Client: What is the target, and where is the site?

Consultant: It is the F subunit of a vacuolar proton-transporting two-sector ATPase from Pseudomonadota, possibly one domain of it. The site is a hydrophobic strand flanked by helices and loops bearing charged residues.

Client: The target sequence is: MQAVAFIGDELSATGFRLAGAAVFIVPPSEAGEALETARAESELVLIAAAHARTVSADLLDEALRSVRPLTVVVEDVLSRQPPPDLELEMRRALGVEIA

My starting nanobody is: QVQLVESGGGPVEAGGSLRLSCAASGRTARLRFMAWFRQAPGKEREFLSVLDWKKGTTSIADSVKGRFTMSRDPAKITVYLQMNGLKPEDTAVYYCAATTIYFSPKRVSPSYFDDWGQGTQVTVSS

This is the structural model for those sequences.
Amino acid sequence: MQAVAFIGDELSATGFRLAGAAVFIVPPSEAGEALETARAESELVLIAAAHARTVSADLLDEALRSVRPLTVVVEDVLSRQPPPDLELEMRRALGVEIA
Amino acid sequence: QVQLVESGGGPVEAGGSLRLSCAASGRTARLRFMAWFRQAPGKEREFLSVLDWKKGTTSIADSVKGRFTMSRDPAKITVYLQMNGLKPEDTAVYYCAATTIYFSPKRVSPSYFDDWGQGTQVTVSS
């Protein structure tokens, strides 16, 4: 039995792995199977929002209402695309440095 | 950290067979997958097969399906690659790899594997 599992994409999983979580790197379309596996082996399951959106409503509802294991949907602010304004600011900074 | 030692490579005539072994030691309690890869001179490392250590199930790459089979001995923490009908194109260094990461066996990447053996040479003569 593991303490914490994380289900998400590769970039998001890196931080959780360094923090000691058991990581499940799967595409969102395979999130349901990953969630079932993680719930069988872990006390706390963290699942990225993009992955949670693809899980059947029945499975997700069961997971979220369960007290053992606990399941929490997490947002990943850094591993997705940056916000449009941040992307624009990065492009401006890069252009200034080149010039 | 898992230490991996491959064995069983060597020269073989075309049409022949070899069985490779890979013994794992060290911190094996959280082992999730073991896999075989190969790398021919001048080519990228090629995925061959993966075994889910907890379920005991295997998946094999289409390029070697029907000729190569992966299996394990849980008591020895060892996986095997049975290679039949060998061709000169199978000449390569064969690597064993291991990881604690769960991933889809349909989408295997070398970057998911933290521990690698030193490799064993397989040379298939015509």

Consultant: Numbering runs sequentially along each chain, without an antibody scheme. All structures and binding effects here come from prediction, not laboratory measurement.

Client: What about S to Y at position 104 and Y to F at position 112, both in CDR3?

Consultant: S104 hydrogen-bonds to target E30, while Y112 rests against target E10 and I25. The mutant is a much poorer predicted binder. Y104 meets target I25, P27 and E30 but loses the E30 hydrogen bond, a possible cost; F112 keeps the old packing.

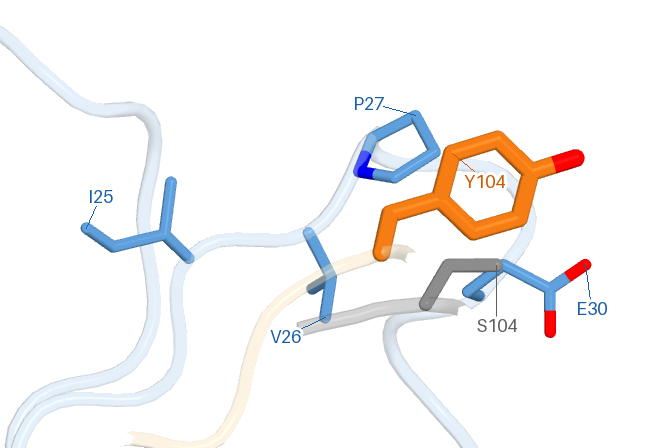
S to Y at position 104 near target I25, P27 and E30, with the old side chain gray, the new orange and target residues blue. Here and below, any dashes link polar atoms that lie close in one sampled model; the text counts only contacts that most of the models share.

Client: R to F at position 32, in CDR1, and R to D at position 107, in CDR3?

Consultant: R32 forms a salt bridge with target E41; R107 forms one with target E30 and touches P27. The predicted effect is about neutral, so the start remains the running best. F32 lies against target F24 and T37, Y102 reaches target A34, and D107 has no lasting contact. New packing may offset the lost bridges.

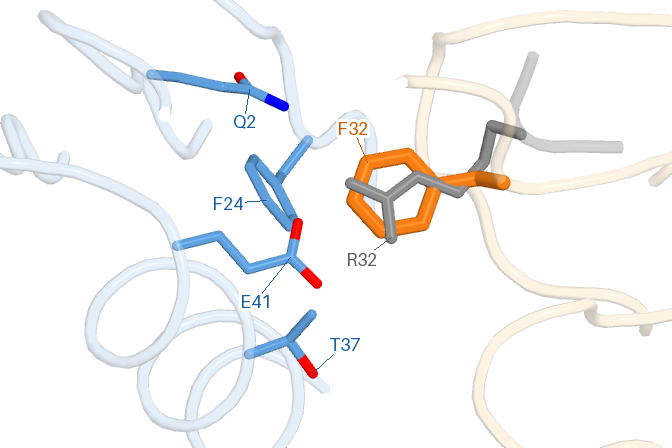
R to F at position 32, with target F24, T37 and E41.

Client: Y to I at position 102 and R to N at position 107?

Consultant: Y102 in CDR3 pairs its backbone with target V23 and I25 and covers F24 and V26; R107 contacts target P27 and E30. This mutant is expected to be a weaker binder. I102 keeps the pairing but misses V26, and N107 disengages, apparently without enough compensation.

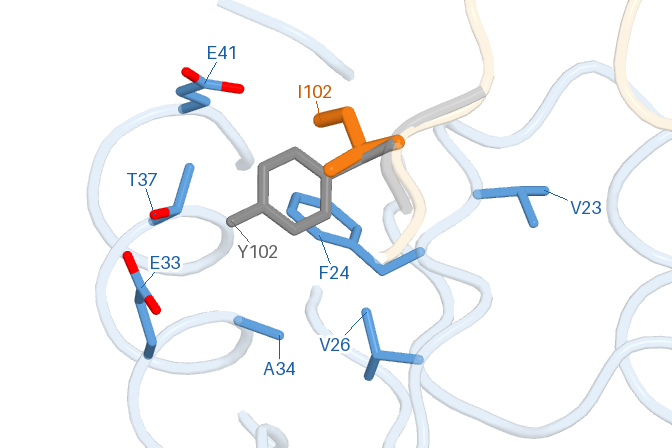
Y to I at position 102, with target V23, F24 and V26.

Client: D to Y at position 52, in CDR2, and S to K at position 109, in CDR3?

Consultant: Neither original residue steadily touches the target. The predicted effect is positive, making this the running best. K109 forms a salt bridge with target E10, and S111 gains a backbone hydrogen bond to target R17. Y52 stays unengaged, so charge pairing is the likelier explanation, though the edits are not separated.

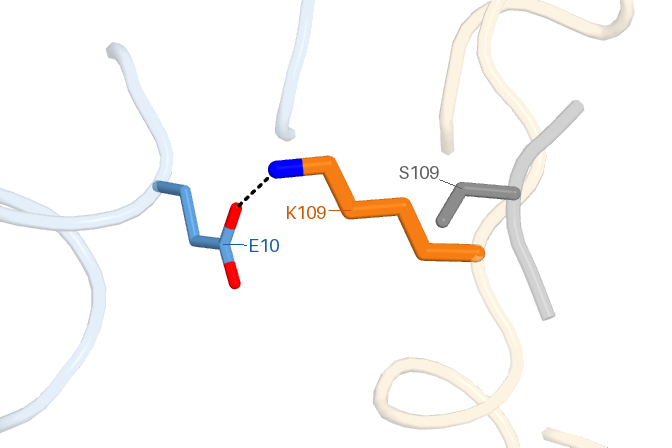
S to K at position 109, with target E10.

Client: Y to M at position 102 and S to E at position 104?

Consultant: Y102 lies along target V23 to V26; S104 hydrogen-bonds to target E30 and the I25 backbone. The result is a far poorer predicted binder. M102 misses V26, and E104 puts a negative charge beside E30, which probably repels it.

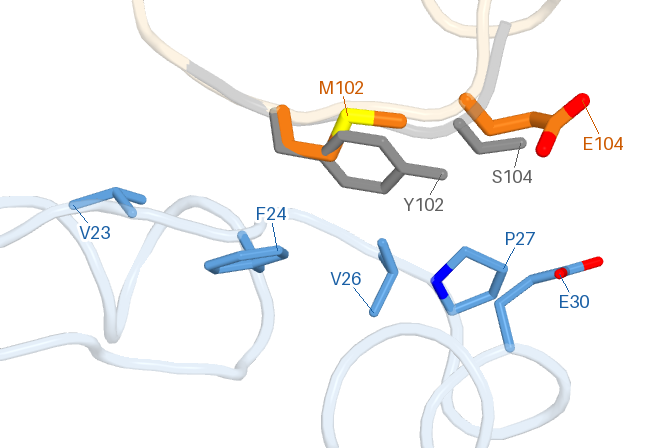
Y to M at position 102 and S to E at position 104, with target F24, V26 and E30.

Client: R to P at position 30 and Y to L at position 112?

Consultant: R30 in CDR1 grazes target Q2. Y112 touches target I25 and E10, here hydrogen-bonding to the latter. The predicted effect is negative. P30 settles against Q2, but L112 only brushes its partners, and S111 loses its bond to target R17. Leucine may fill this space less well than a ring.

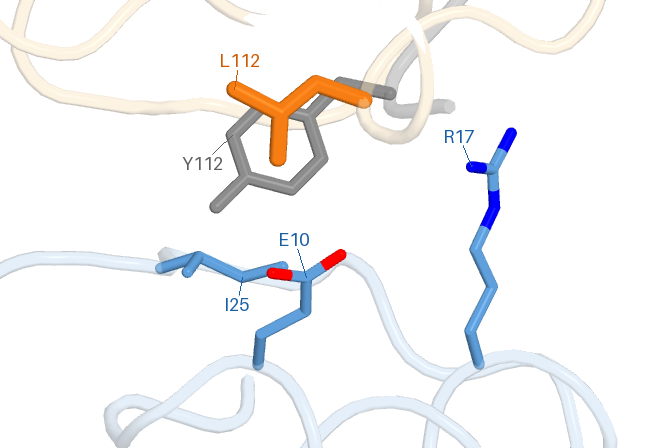
Y to L at position 112, with target E10, R17 and I25.

Client: F to Q at position 103 and D to S at position 114?

Consultant: In CDR3, F103 leans on target I25 and D114 forms a salt bridge with target R17. A much weaker binder is expected. Q103 only skims target I25 and V26, while S114 and S111 both lose R17. Losing either hydrophobic cover or charge pairing could account for it.

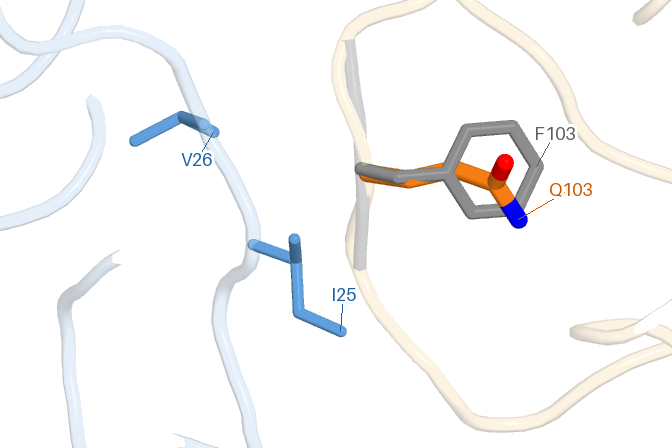
F to Q at position 103, with target I25 and V26.

Client: Y to S at position 102 and S to D at position 104?

Consultant: Y102 covers target F24 and V26, and S104 bonds to target I25 and E30. The predicted effect is strongly negative. No reliable bound arrangement emerges, so lost packing and repulsion from E30 are only guesses.

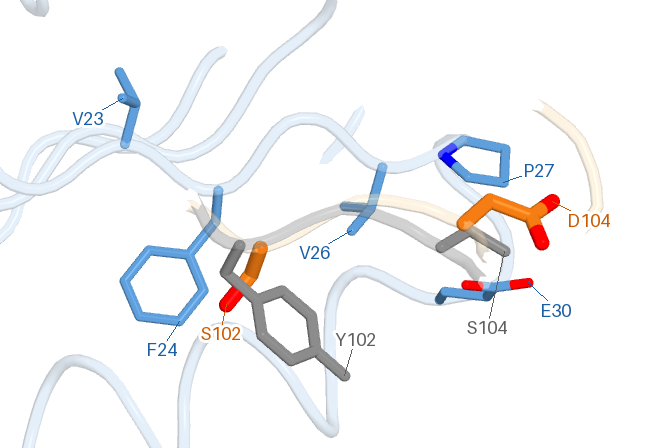
Y to S at position 102 and S to D at position 104, with target F24, V26 and E30.

Client: S to D at position 104 with S to A at position 111?

Consultant: S104 bonds to target I25 and E30; the S111 backbone bonds to target R17. This is a much poorer predicted binder. A111 preserves its backbone bond, which points to D104, now close to the like charge of E30.

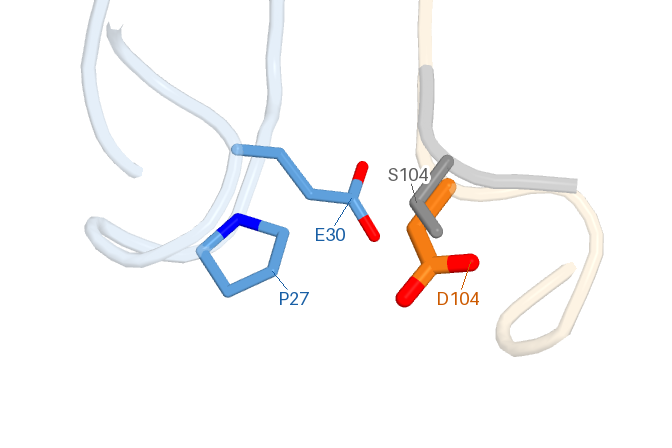
S to D at position 104, with target P27 and E30.

Client: S to R at position 104 and Y to S at position 112?

Consultant: S104 again bonds to target I25 and E30, and Y112 contacts target E10 and I25. The mutant is expected to be a far weaker binder. Its placement is uncertain. Arginine complements E30 in charge but might be too bulky, and serine removes the ring at 112.

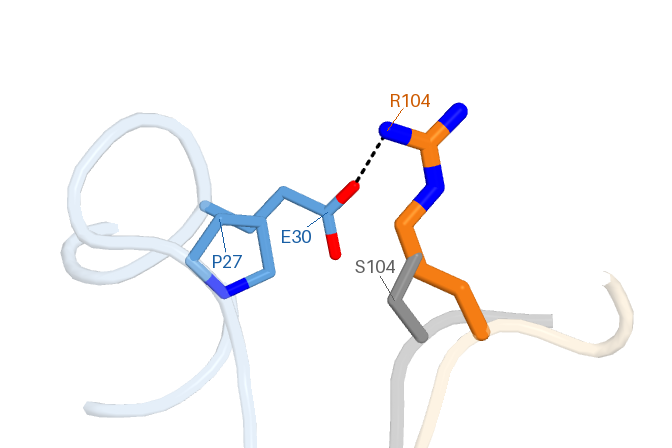
S to R at position 104, with target P27 and E30.

Client: Y to R at position 112 and F to I at position 113?

Consultant: Y112 sits against target E10 and I25, while F113 just reaches target R17. The predicted effect is large and negative. Without a trustworthy complex, contacts cannot explain it, though both edits remove aromatic rings.

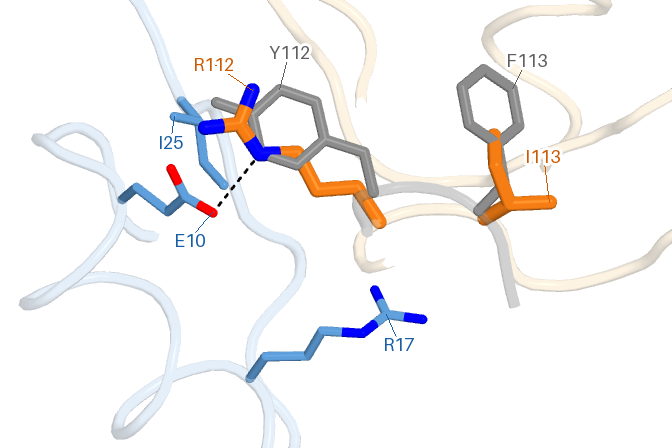
Y to R at position 112 and F to I at position 113, with target E10, R17 and I25.

Client: T to D at position 100 and R to D at position 107?

Consultant: T100 in CDR3 has no stable target contact, and R107 now touches only target P27. This is a better predicted binder and becomes the running best. D100 joins D114 in pairing with target R17, plausibly outweighing the losses: D107 disengages, and the hydrogen bonds from S111 to R17 and Y112 to target E10 disappear.

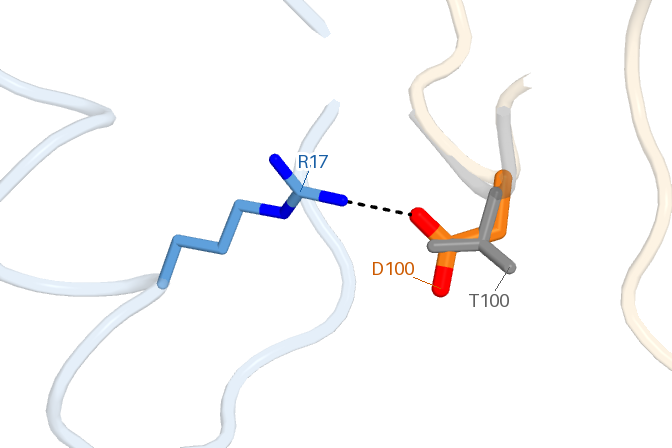
T to D at position 100, with target R17.

Client: R to F at position 32, W to L at position 53 and P to E at position 110?

Consultant: R32 touches target F24 and bridges to E41; W53 and P110 make no steady contact. The mutant is expected to be a stronger binder, so all three edits enter the running best. F32 nestles against target F24, T37 and E41, K54 takes over the E41 bridge, and Y102 extends to target A34 and T37. Broader packing with the charge still paired may explain it, although L53 and E110, both unengaged, could contribute indirectly.

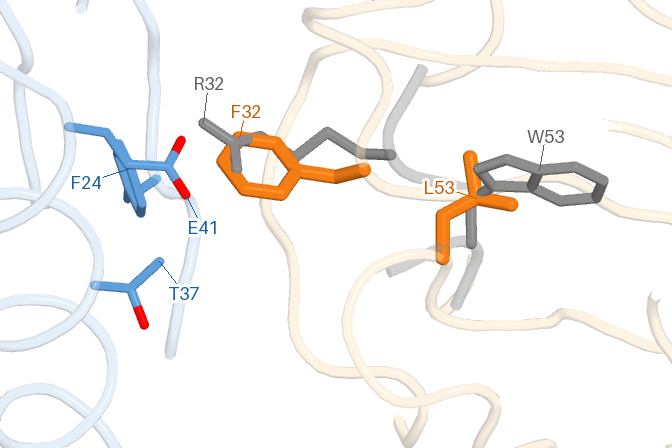
R to F at position 32 and W to L at position 53, with target F24, T37 and E41.

Client: D to F at position 100 and F to Y at position 103?

Consultant: D100 pairs with target R17, and F103 lightly touches target I25 and V26. The predicted effect is sharply negative. Y103 rests on I25, but F100 finds no partner, F32 loses target T37 and E41, and Y102 loses target A34. The missing salt bridge is a likely contributor.

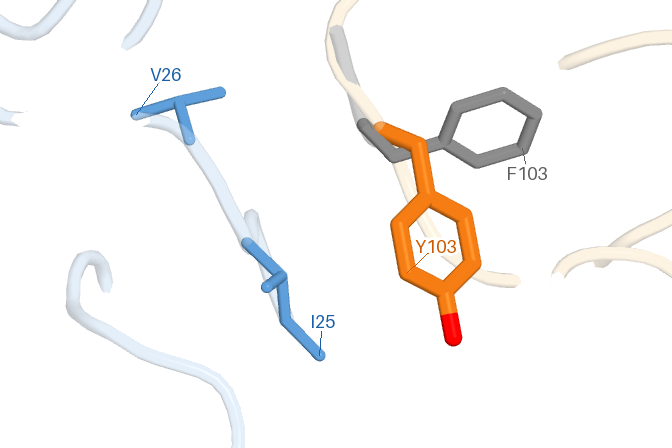
F to Y at position 103, with target I25 and V26.

Client: F to V at position 32 and F to H at position 103?

Consultant: F32 contacts target F24, T37 and E41; F103 grazes target I25 and V26. That gives a poorer predicted binder. V32, perhaps too short, loses contact, H103 meets I25, and the nanobody shifts. Y52 gains target T37 and E41 and K106 gains target E33, but Y102 loses target A34 and T37, and K109 loses target E10.

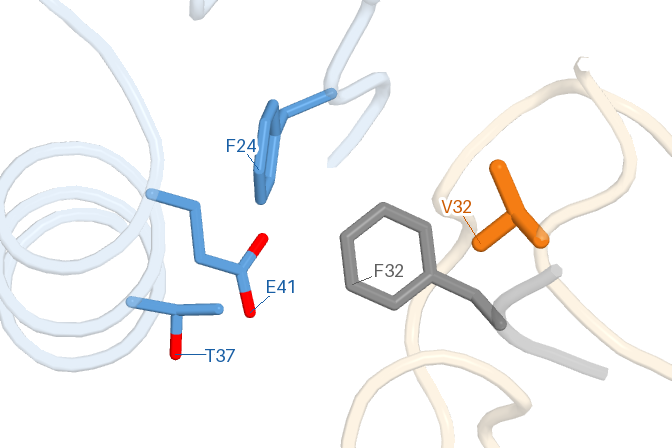
F to V at position 32, with target F24, T37 and E41.

Client: F to I at position 32 and Y to L at position 102?

Consultant: Both rings touch target F24 and T37, with F32 also reaching E41 and Y102 spanning V23 to V26 and A34. A much weaker binder is expected. No dependable binding geometry appears; branched side chains may be unable to replace these flat rings.

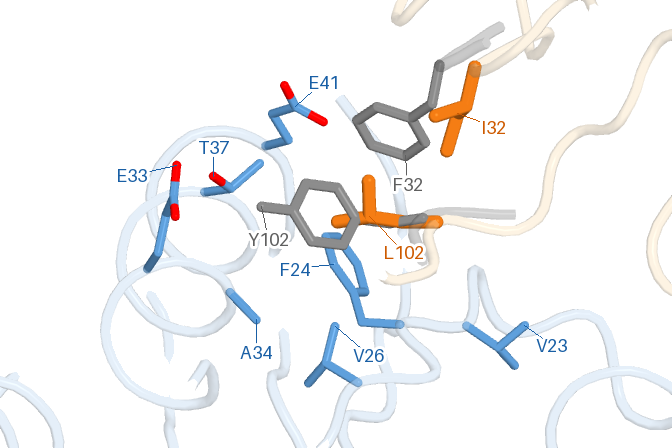
F to I at position 32 and Y to L at position 102, with target F24, V26, A34 and T37.

Client: Which design is best overall?

Consultant: The one carrying F32, Y52, L53, D100, D107, K109 and E110. It is a far better predicted binder than the start, with a confidently modelled interface: QVQLVESGGGPVEAGGSLRLSCAASGRTARLFFMAWFRQAPGKEREFLSVLYLKKGTTSIADSVKGRFTMSRDPAKITVYLQMNGLKPEDTAVYYCAATDIYFSPKDVKESYFDDWGQGTQVTVSS

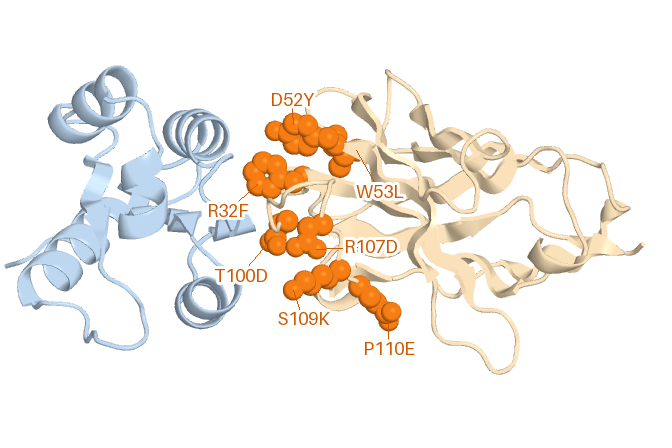
The final complex, target pale blue and binder pale orange, with side chains differing from the start as orange spheres.

Client: What does this target want from a binder?

Consultant: The predictions favor backbone pairing between binder Y102 and target V23 and I25, with hydrophobic cover around it: F32 and Y102 over target F24, and I101 and Y112 against target I25. They favor complementary charges nearby: D100 and D114 for target R17, K109 for target E10, K54 for target E41 and K55 for target E33. Small, neutral S104 suits target E30. They disfavor acidic or bulky residues at binder position 104, replacing the rings at 32, 102, 103 or 112, and removing the acids facing R17, though each preference comes from combined edits.